# Reshaping a nanobody against ribosomal silencing factor RsfS

The target is ribosomal silencing factor RsfS from Methylohalomonas lacus.

Target sequence: MTHNEMLTSTIVTALDDMKAIDVQVLDVSEITSFTDTMIIASGRSDVQVKALANGVVAAVKEQGIQPIGVEGVPSEWILVDLGDAVAHIMHPTARAYYQLEKLWSGDLSMPEDSIQESARH

Starting nanobody, numbered sequentially along the chain: EVQLVESGGGLVQPGGSLRLSCAASGFTSRFYSMAWFRQAPGKEREGVSGIIPVGGSTYYADSVKGRFTISSDNAKNTVYLQMNSLRPEDTAVYYCARTNLPYLRLLDPTDYAYWGKGTLVTVSS

Every structure and outcome here comes from comparing computed models, not from measurement.

## Trial 1: Arg30 to Trp, Leu101 to His

Our model estimates that changing Arg30 to Trp and Leu101 to His weakens binding, so the starting design remains the reference, the best design so far.

In CDR1, Arg30 forms a salt bridge with the target's Asp81 and hydrogen bonds to the backbone of its Phe34 and Gly83. In CDR3, Leu101 lies against the target's Gly72, Val73, Trp77 and Leu79. The variant cannot be placed reliably, so its contacts are unknown. Losing the charge or putting a polar ring on a greasy patch could each be costly.

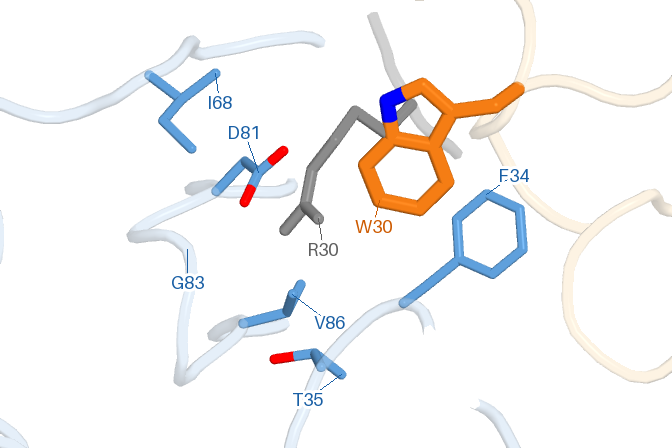
Arg30 to Trp, overlaid on the reference pose near the target's Phe34, Asp81 and Gly83, with the old side chain gray, the new one orange and target residues blue. Only one of the repeated predictions is pictured each time, with dashes for its possible hydrogen bonds; the discussion ignores those that don't recur across predictions.

## Trial 2: Ser29 to Ala, Arg30 to Phe

The binding prediction for Ser29 to Ala with Arg30 to Phe is a loss, and neither change is kept.

Ser29 rests against the target's Glu71 in the reference. The variant again has no trustworthy pose. Phenylalanine can reproduce neither the salt bridge nor the hydrogen bonds of Arg30, a plausible cause, though Ala29 may contribute.

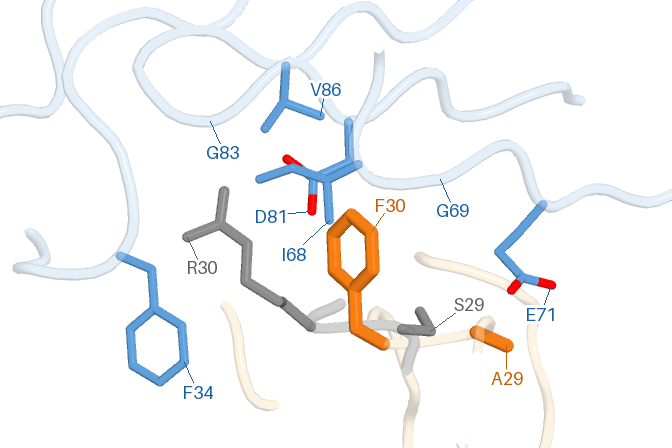
Ser29 to Ala and Arg30 to Phe, overlaid on the reference pose near the target's Phe34, Glu71 and Asp81.

## Trial 3: Asn100 to Pro, Tyr103 to Gly

Carrying Asn100 to Pro and Tyr103 to Gly, the nanobody is predicted to bind worse than the reference, which stays.

Asn100 touches the target's Glu71, while Tyr103 meets its aromatic Trp77 and Tyr98. Glycine removes that ring, and proline restricts the CDR3 backbone. Either could unsettle the loop, but the pose is too uncertain to tell.

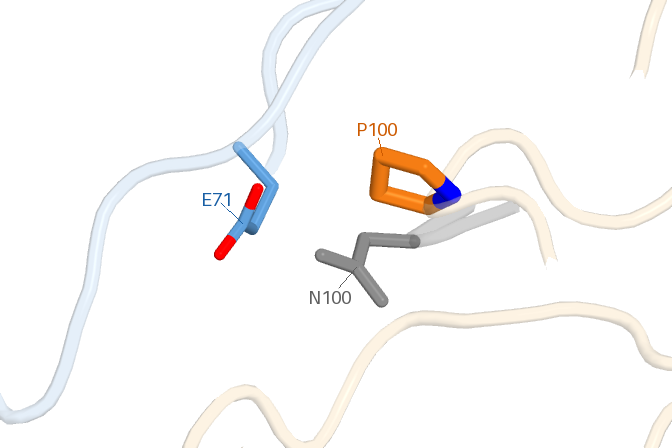
Asn100 to Pro, overlaid on the reference pose beside the target's Glu71.

## Trial 4: Gly55 to Arg

With Gly55 changed to Arg, the nanobody is expected to bind more tightly, and this becomes the reference.

Gly55, in CDR2, only grazes the target's Trp104. Arginine reaches the target's Ile31, Leu103, Trp104 and Leu108 and hydrogen bonds to the backbone of its Leu103. A long hydrocarbon stem with a polar tip seems to suit this greasy helix end.

The pose also shifts. Val54 gains a backbone hydrogen bond to the target's Thr32, and Asn100 bonds to its Glu71, while Leu104 and Arg105 lose contacts with the target's Ile115, Tyr97 and Tyr98.

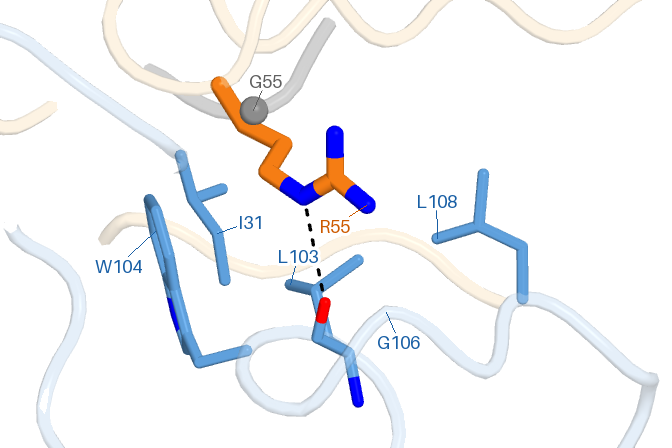
Gly55 to Arg among the target's Ile31, Leu103, Trp104 and Leu108.

## Trial 5: Ser57 to Phe

The predicted outcome of Ser57 to Phe is a gain in binding, and the change is carried forward.

Serine at this CDR2 position hardly reaches the target's Leu103. The larger ring settles against the target's Leu108, probably burying more nonpolar surface. Arg105 also recovers its contact with the target's Tyr97.

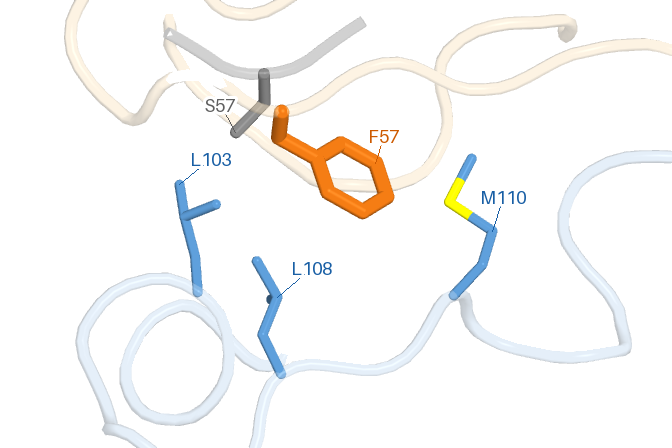
Ser57 to Phe near the target's Leu103, Leu108 and Met110.

## Trial 6: Arg55 to Asn

Our model estimates that Arg55 to Asn diminishes binding, so arginine stays.

Arg55 now hydrogen bonds to the backbone of the target's Leu103 and Ser105 and lies along its Ile31, Leu103, Trp104 and Leu108. Asparagine keeps only the Trp104 contact. Polarity alone appears insufficient, and the position probably needs reach too.

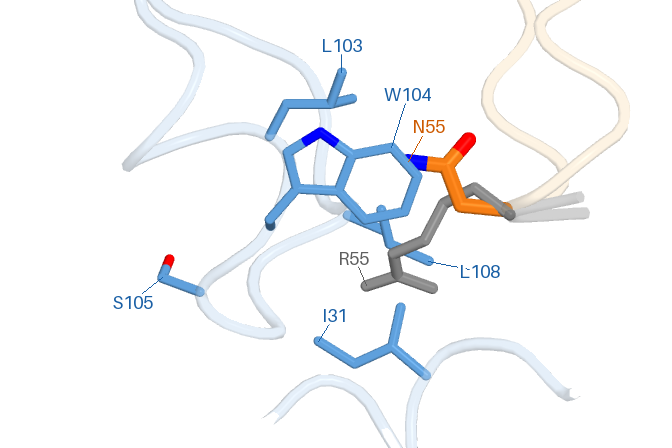
Arg55 to Asn beside the target's Ile31, Leu103, Trp104 and Ser105.

## Trial 7: Leu104 to Ile, Arg105 to Tyr

For Leu104 to Ile with Arg105 to Tyr, the prediction is a gain, making this the new reference.

Leu104 touches the target's Lys102 and Leu103. Ile104 nestles against its Tyr98, Gln99, Leu103 and Ile115, with a backbone hydrogen bond to Gln116.

Arg105 meets only the target's Tyr97. Tyr105 spreads across the target's Tyr97, Tyr98, Ile115, Gln116 and Ala119, hydrogen bonding to Gln99 and the Tyr97 backbone. A ring with a hydroxyl plausibly suits this mix of aromatic and polar groups, although the paired CDR3 changes cannot be credited separately.

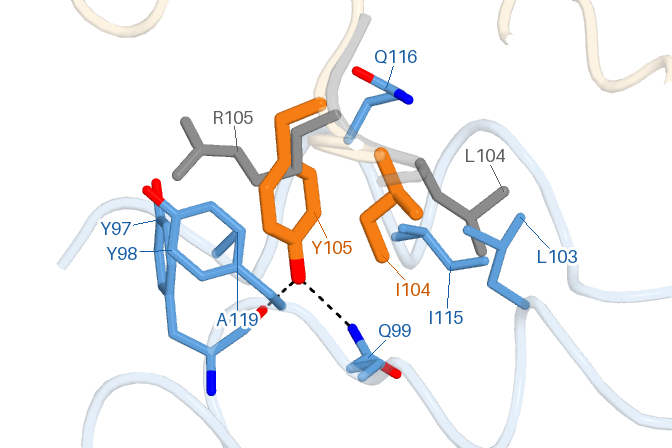
Leu104 to Ile and Arg105 to Tyr among the target's Tyr97, Tyr98, Gln99, Ile115 and Gln116.

## Trial 8: Tyr105 to Ser, Leu107 to Ala

Carrying Tyr105 to Ser and Leu107 to Ala, the nanobody binds worse in the model, and both changes are dropped.

Serine keeps a hydroxyl but makes no lasting contact, and neighboring Ile104 loses the target's Tyr98. Position 107 only skims the target with either side chain, so the missing ring is the likelier cause.

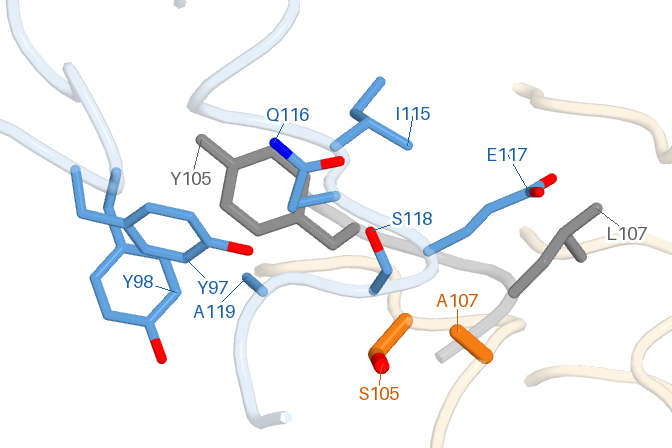
Tyr105 to Ser and Leu107 to Ala near the target's Tyr97, Tyr98, Gln116 and Ser118.

## Trial 9: Pro102 to Ile, Tyr105 to Met

With Pro102 changed to Ile and Tyr105 to Met, binding is expected to be much weaker. The reference holds.

Pro102 sits against the target's Trp77, which isoleucine scarcely reaches. Met105 loses the tyrosine's hydrogen bonds and just brushes the target's Met110 and Ile115. Both new residues are hydrophobic, but that apparently cannot replace the shapes of the originals.

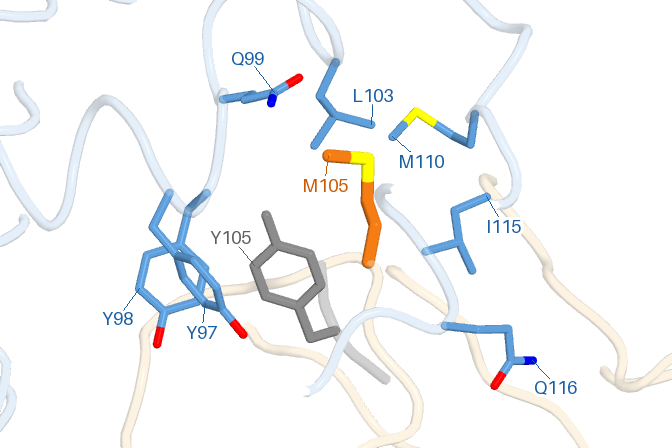
Tyr105 to Met near the target's Tyr97, Gln99, Met110 and Ile115.

## Trial 10: Tyr103 to Phe

The predicted outcome of Tyr103 to Phe is no real change in binding, so the reference keeps tyrosine.

Both rings contact the target's Trp77 and Tyr98, suggesting that the hydroxyl adds little. Nearby, Asp111 picks up the target's Tyr98 while Ile104 lets go of its Gln99.

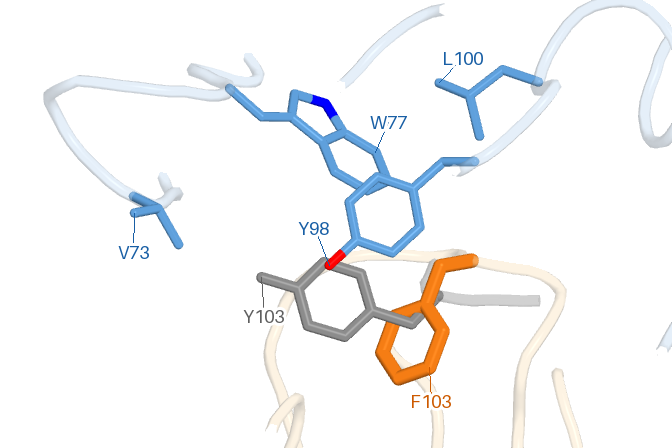
Tyr103 to Phe beside the target's Trp77 and Tyr98.

## Trial 11: Thr99 to Gly, Tyr103 to Phe

Our model estimates that Thr99 to Gly with Tyr103 to Phe boosts binding, and both changes enter the reference.

Phe103 keeps the same partners and was neutral alone, which points to Gly99, at least in this pairing. Yet neither threonine nor glycine holds a contact with the target, so the contacts offer no direct explanation. Glycine may let CDR3 settle differently: Pro102 gains the target's Leu79, though Tyr105 loses its Tyr98.

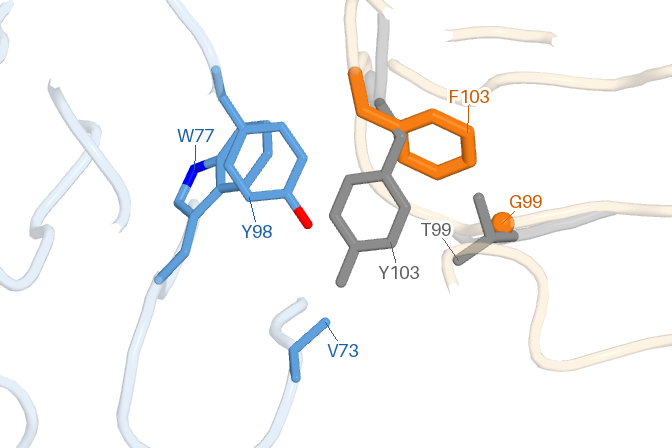
Thr99 to Gly and Tyr103 to Phe, with the target's Val73, Trp77 and Tyr98.

## Trial 12: Tyr105 to Ile, Thr110 to Arg

The binding prediction for Tyr105 to Ile with Thr110 to Arg is a large loss, and the pair is discarded.

Ile105 touches the target's Leu103 and Ile115 but gives up its Tyr97 and the hydrogen bond to its Gln99. Thr110 is marginally in contact with the target's Arg120, and Arg110 finds no stable partner, perhaps because like charges repel. The pose shifts too, taking Phe31 off the target's Thr35 and Met38.

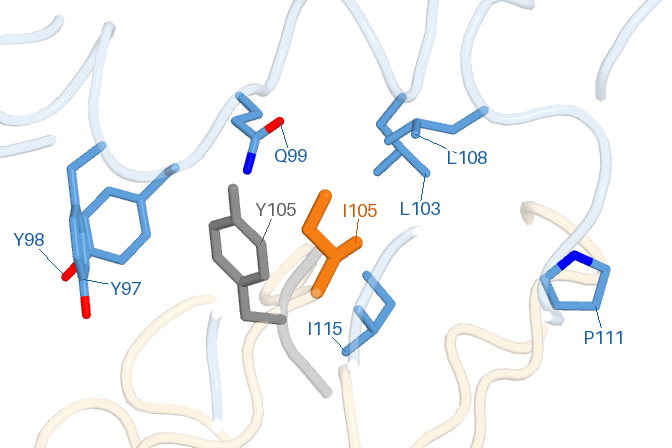
Tyr105 to Ile near the target's Tyr97, Gln99, Leu103 and Ile115.

## Trial 13: Phe31 to Leu, Tyr59 to Phe

Carrying Phe31 to Leu and Tyr59 to Phe, the nanobody is predicted to bind worse than the reference, which is retained.

Phe31, in CDR1, is surrounded by the target's Phe34, Thr35, Met38, Asp81, Val86 and Trp104. Leucine keeps Phe34 and Trp104 and adds Leu79, but loses the rest. Position 59 meets the target's Gln116 either way, so an underfilled site at position 31 is the likelier explanation.

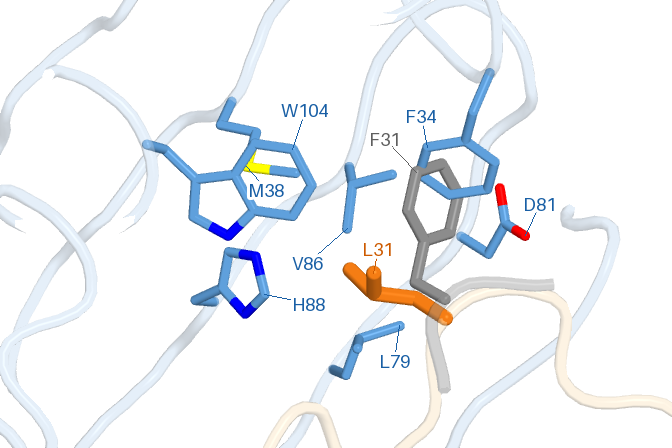
Phe31 to Leu among the target's Phe34, Met38, Leu79, Val86 and Trp104.

## Trial 14: Val54 to Trp, Tyr59 to Arg

With Val54 changed to Trp and Tyr59 to Arg, the nanobody is expected to bind far less tightly. Neither CDR2 change is adopted.

Trp54 preserves valine's backbone bond to the target's Thr32 and contact with its Phe34, and adds Met38 and Trp104. Arg59, however, makes only glancing contacts where tyrosine leaned on the target's Gln116, and Tyr105 loses its bond to the target's Gln99. Crowding by tryptophan or loss of the ring at position 59 could outweigh the added contacts.

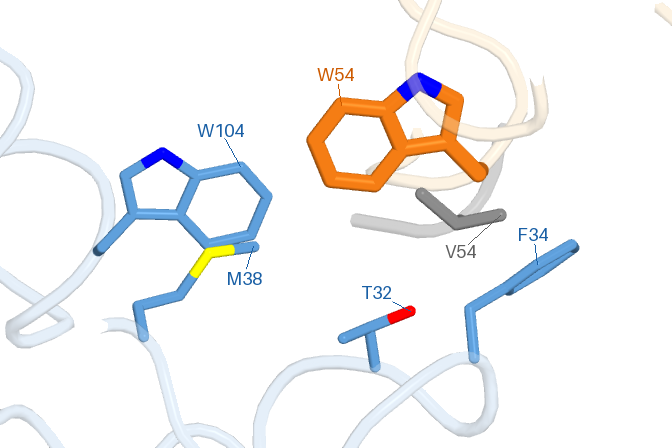
Val54 to Trp beside the target's Thr32, Phe34, Met38 and Trp104.

## Trial 15: Arg55 to Phe, Tyr105 to Arg

The predicted outcome of Arg55 to Phe with Tyr105 to Arg is a large loss of binding, leaving the reference in place.

Phe55 contacts the target's Ile31 and Thr32 but leaves its Trp104 and cannot bond to the backbone there. Arg105 touches the target's Tyr97 and Pro111, giving up Ile115 and the Gln99 hydrogen bond. Both sites lose polar anchoring, so both may contribute.

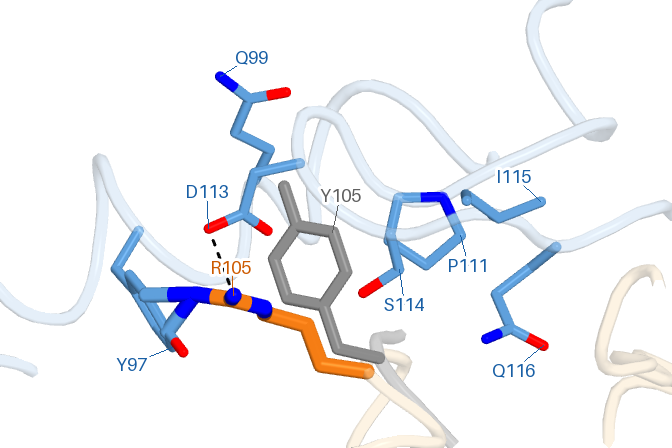
Tyr105 to Arg near the target's Tyr97, Gln99, Pro111 and Ile115.

## Trial 16: Arg30 to Asn

Our model estimates that Arg30 to Asn weakens binding, so arginine is kept.

Asparagine touches the target's Phe34 but loses the Asp81 salt bridge and the bonds to the Phe34 and Gly83 backbone. This lone change supports what the earlier pairs suggested: the site seems to need arginine's length and charge.

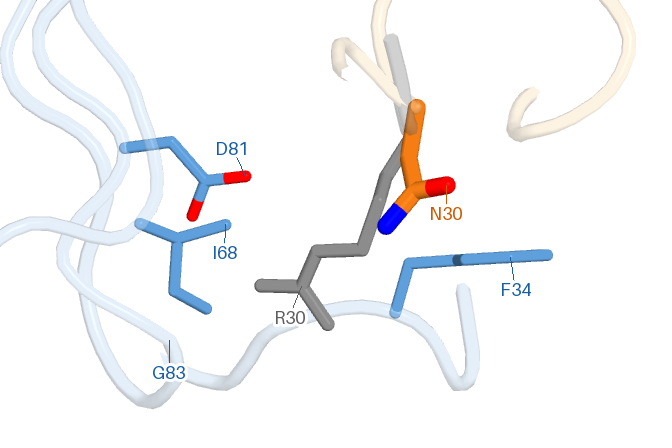
Arg30 to Asn near the target's Phe34, Asp81 and Gly83.

## Trial 17: Ile104 to Leu, Leu106 to Phe

For Ile104 to Leu with Leu106 to Phe, the prediction is a large loss, and the reference stands.

Ile104 fits against the target's Tyr98 and Leu103, with a backbone bond to its Gln116. Leucine loses that bond and keeps only faint contacts, hinting that isoleucine's branching near the backbone matters. Position 106 has no persistent contact either way, though phenylalanine could disturb the loop.

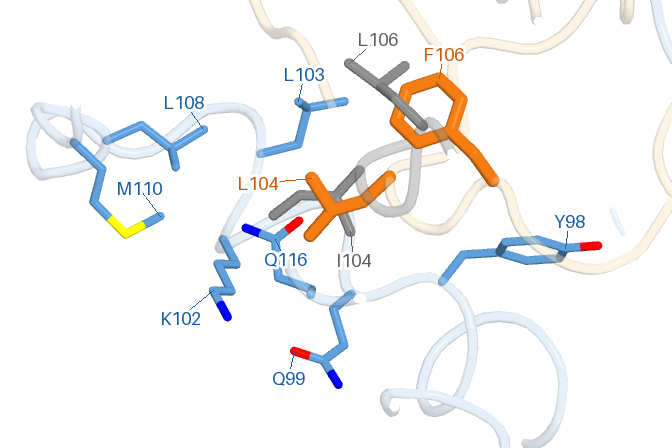
Ile104 to Leu and Leu106 to Phe, with the target's Tyr98, Leu103 and Gln116.

## The final design

The best design comes from trial 11 and carries Gly55 to Arg, Ser57 to Phe, Thr99 to Gly, Tyr103 to Phe, Leu104 to Ile and Arg105 to Tyr. It is predicted to bind far better than the starting nanobody, with a confidently modelled interface.

Final sequence: EVQLVESGGGLVQPGGSLRLSCAASGFTSRFYSMAWFRQAPGKEREGVSGIIPVRGFTYYADSVKGRFTISSDNAKNTVYLQMNSLRPEDTAVYYCARGNLPFIYLLDPTDYAYWGKGTLVTVSS

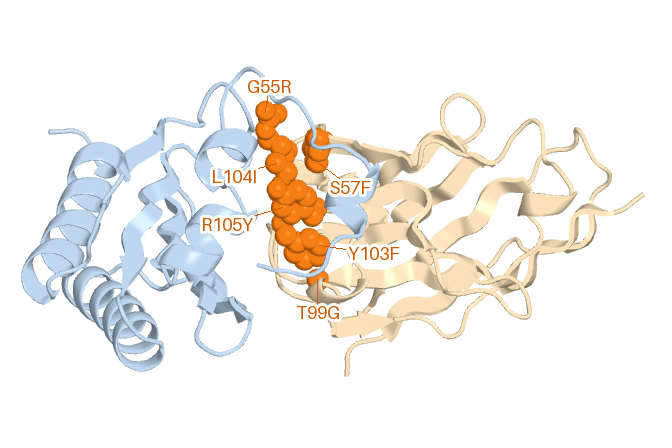
The final complex, with the target pale blue, the nanobody pale orange and the side chains that differ from the start as orange spheres.

## What this target wants from a binder

In CDR1, the predictions favor arginine at position 30, paired with the target's Asp81, and an aromatic ring at 31, against its Phe34, Met38 and Val86. In CDR2, they favor arginine at 55, long enough to bond to the backbone of the target's Leu103 and Ser105, and phenylalanine at 57, which ends up against its Leu103 and Met110.

In CDR3, they favor glycine at 99, with Leu101 and Pro102 over the target's Trp77 and Leu79. Either tyrosine or phenylalanine serves at 103. Isoleucine at 104 and tyrosine at 105 suit the region around the target's Tyr97, Tyr98 and Gln99.

The predictions argue against shortening either arginine or swapping it for a ring. Every variant replacing Tyr105 also fares worse, as do those with leucine at 31 or 104 or with Trp54 and Arg59, though these all involve paired changes. Added bulk appears useful where a small residue falls short of the target, but not where it costs existing hydrogen bonds.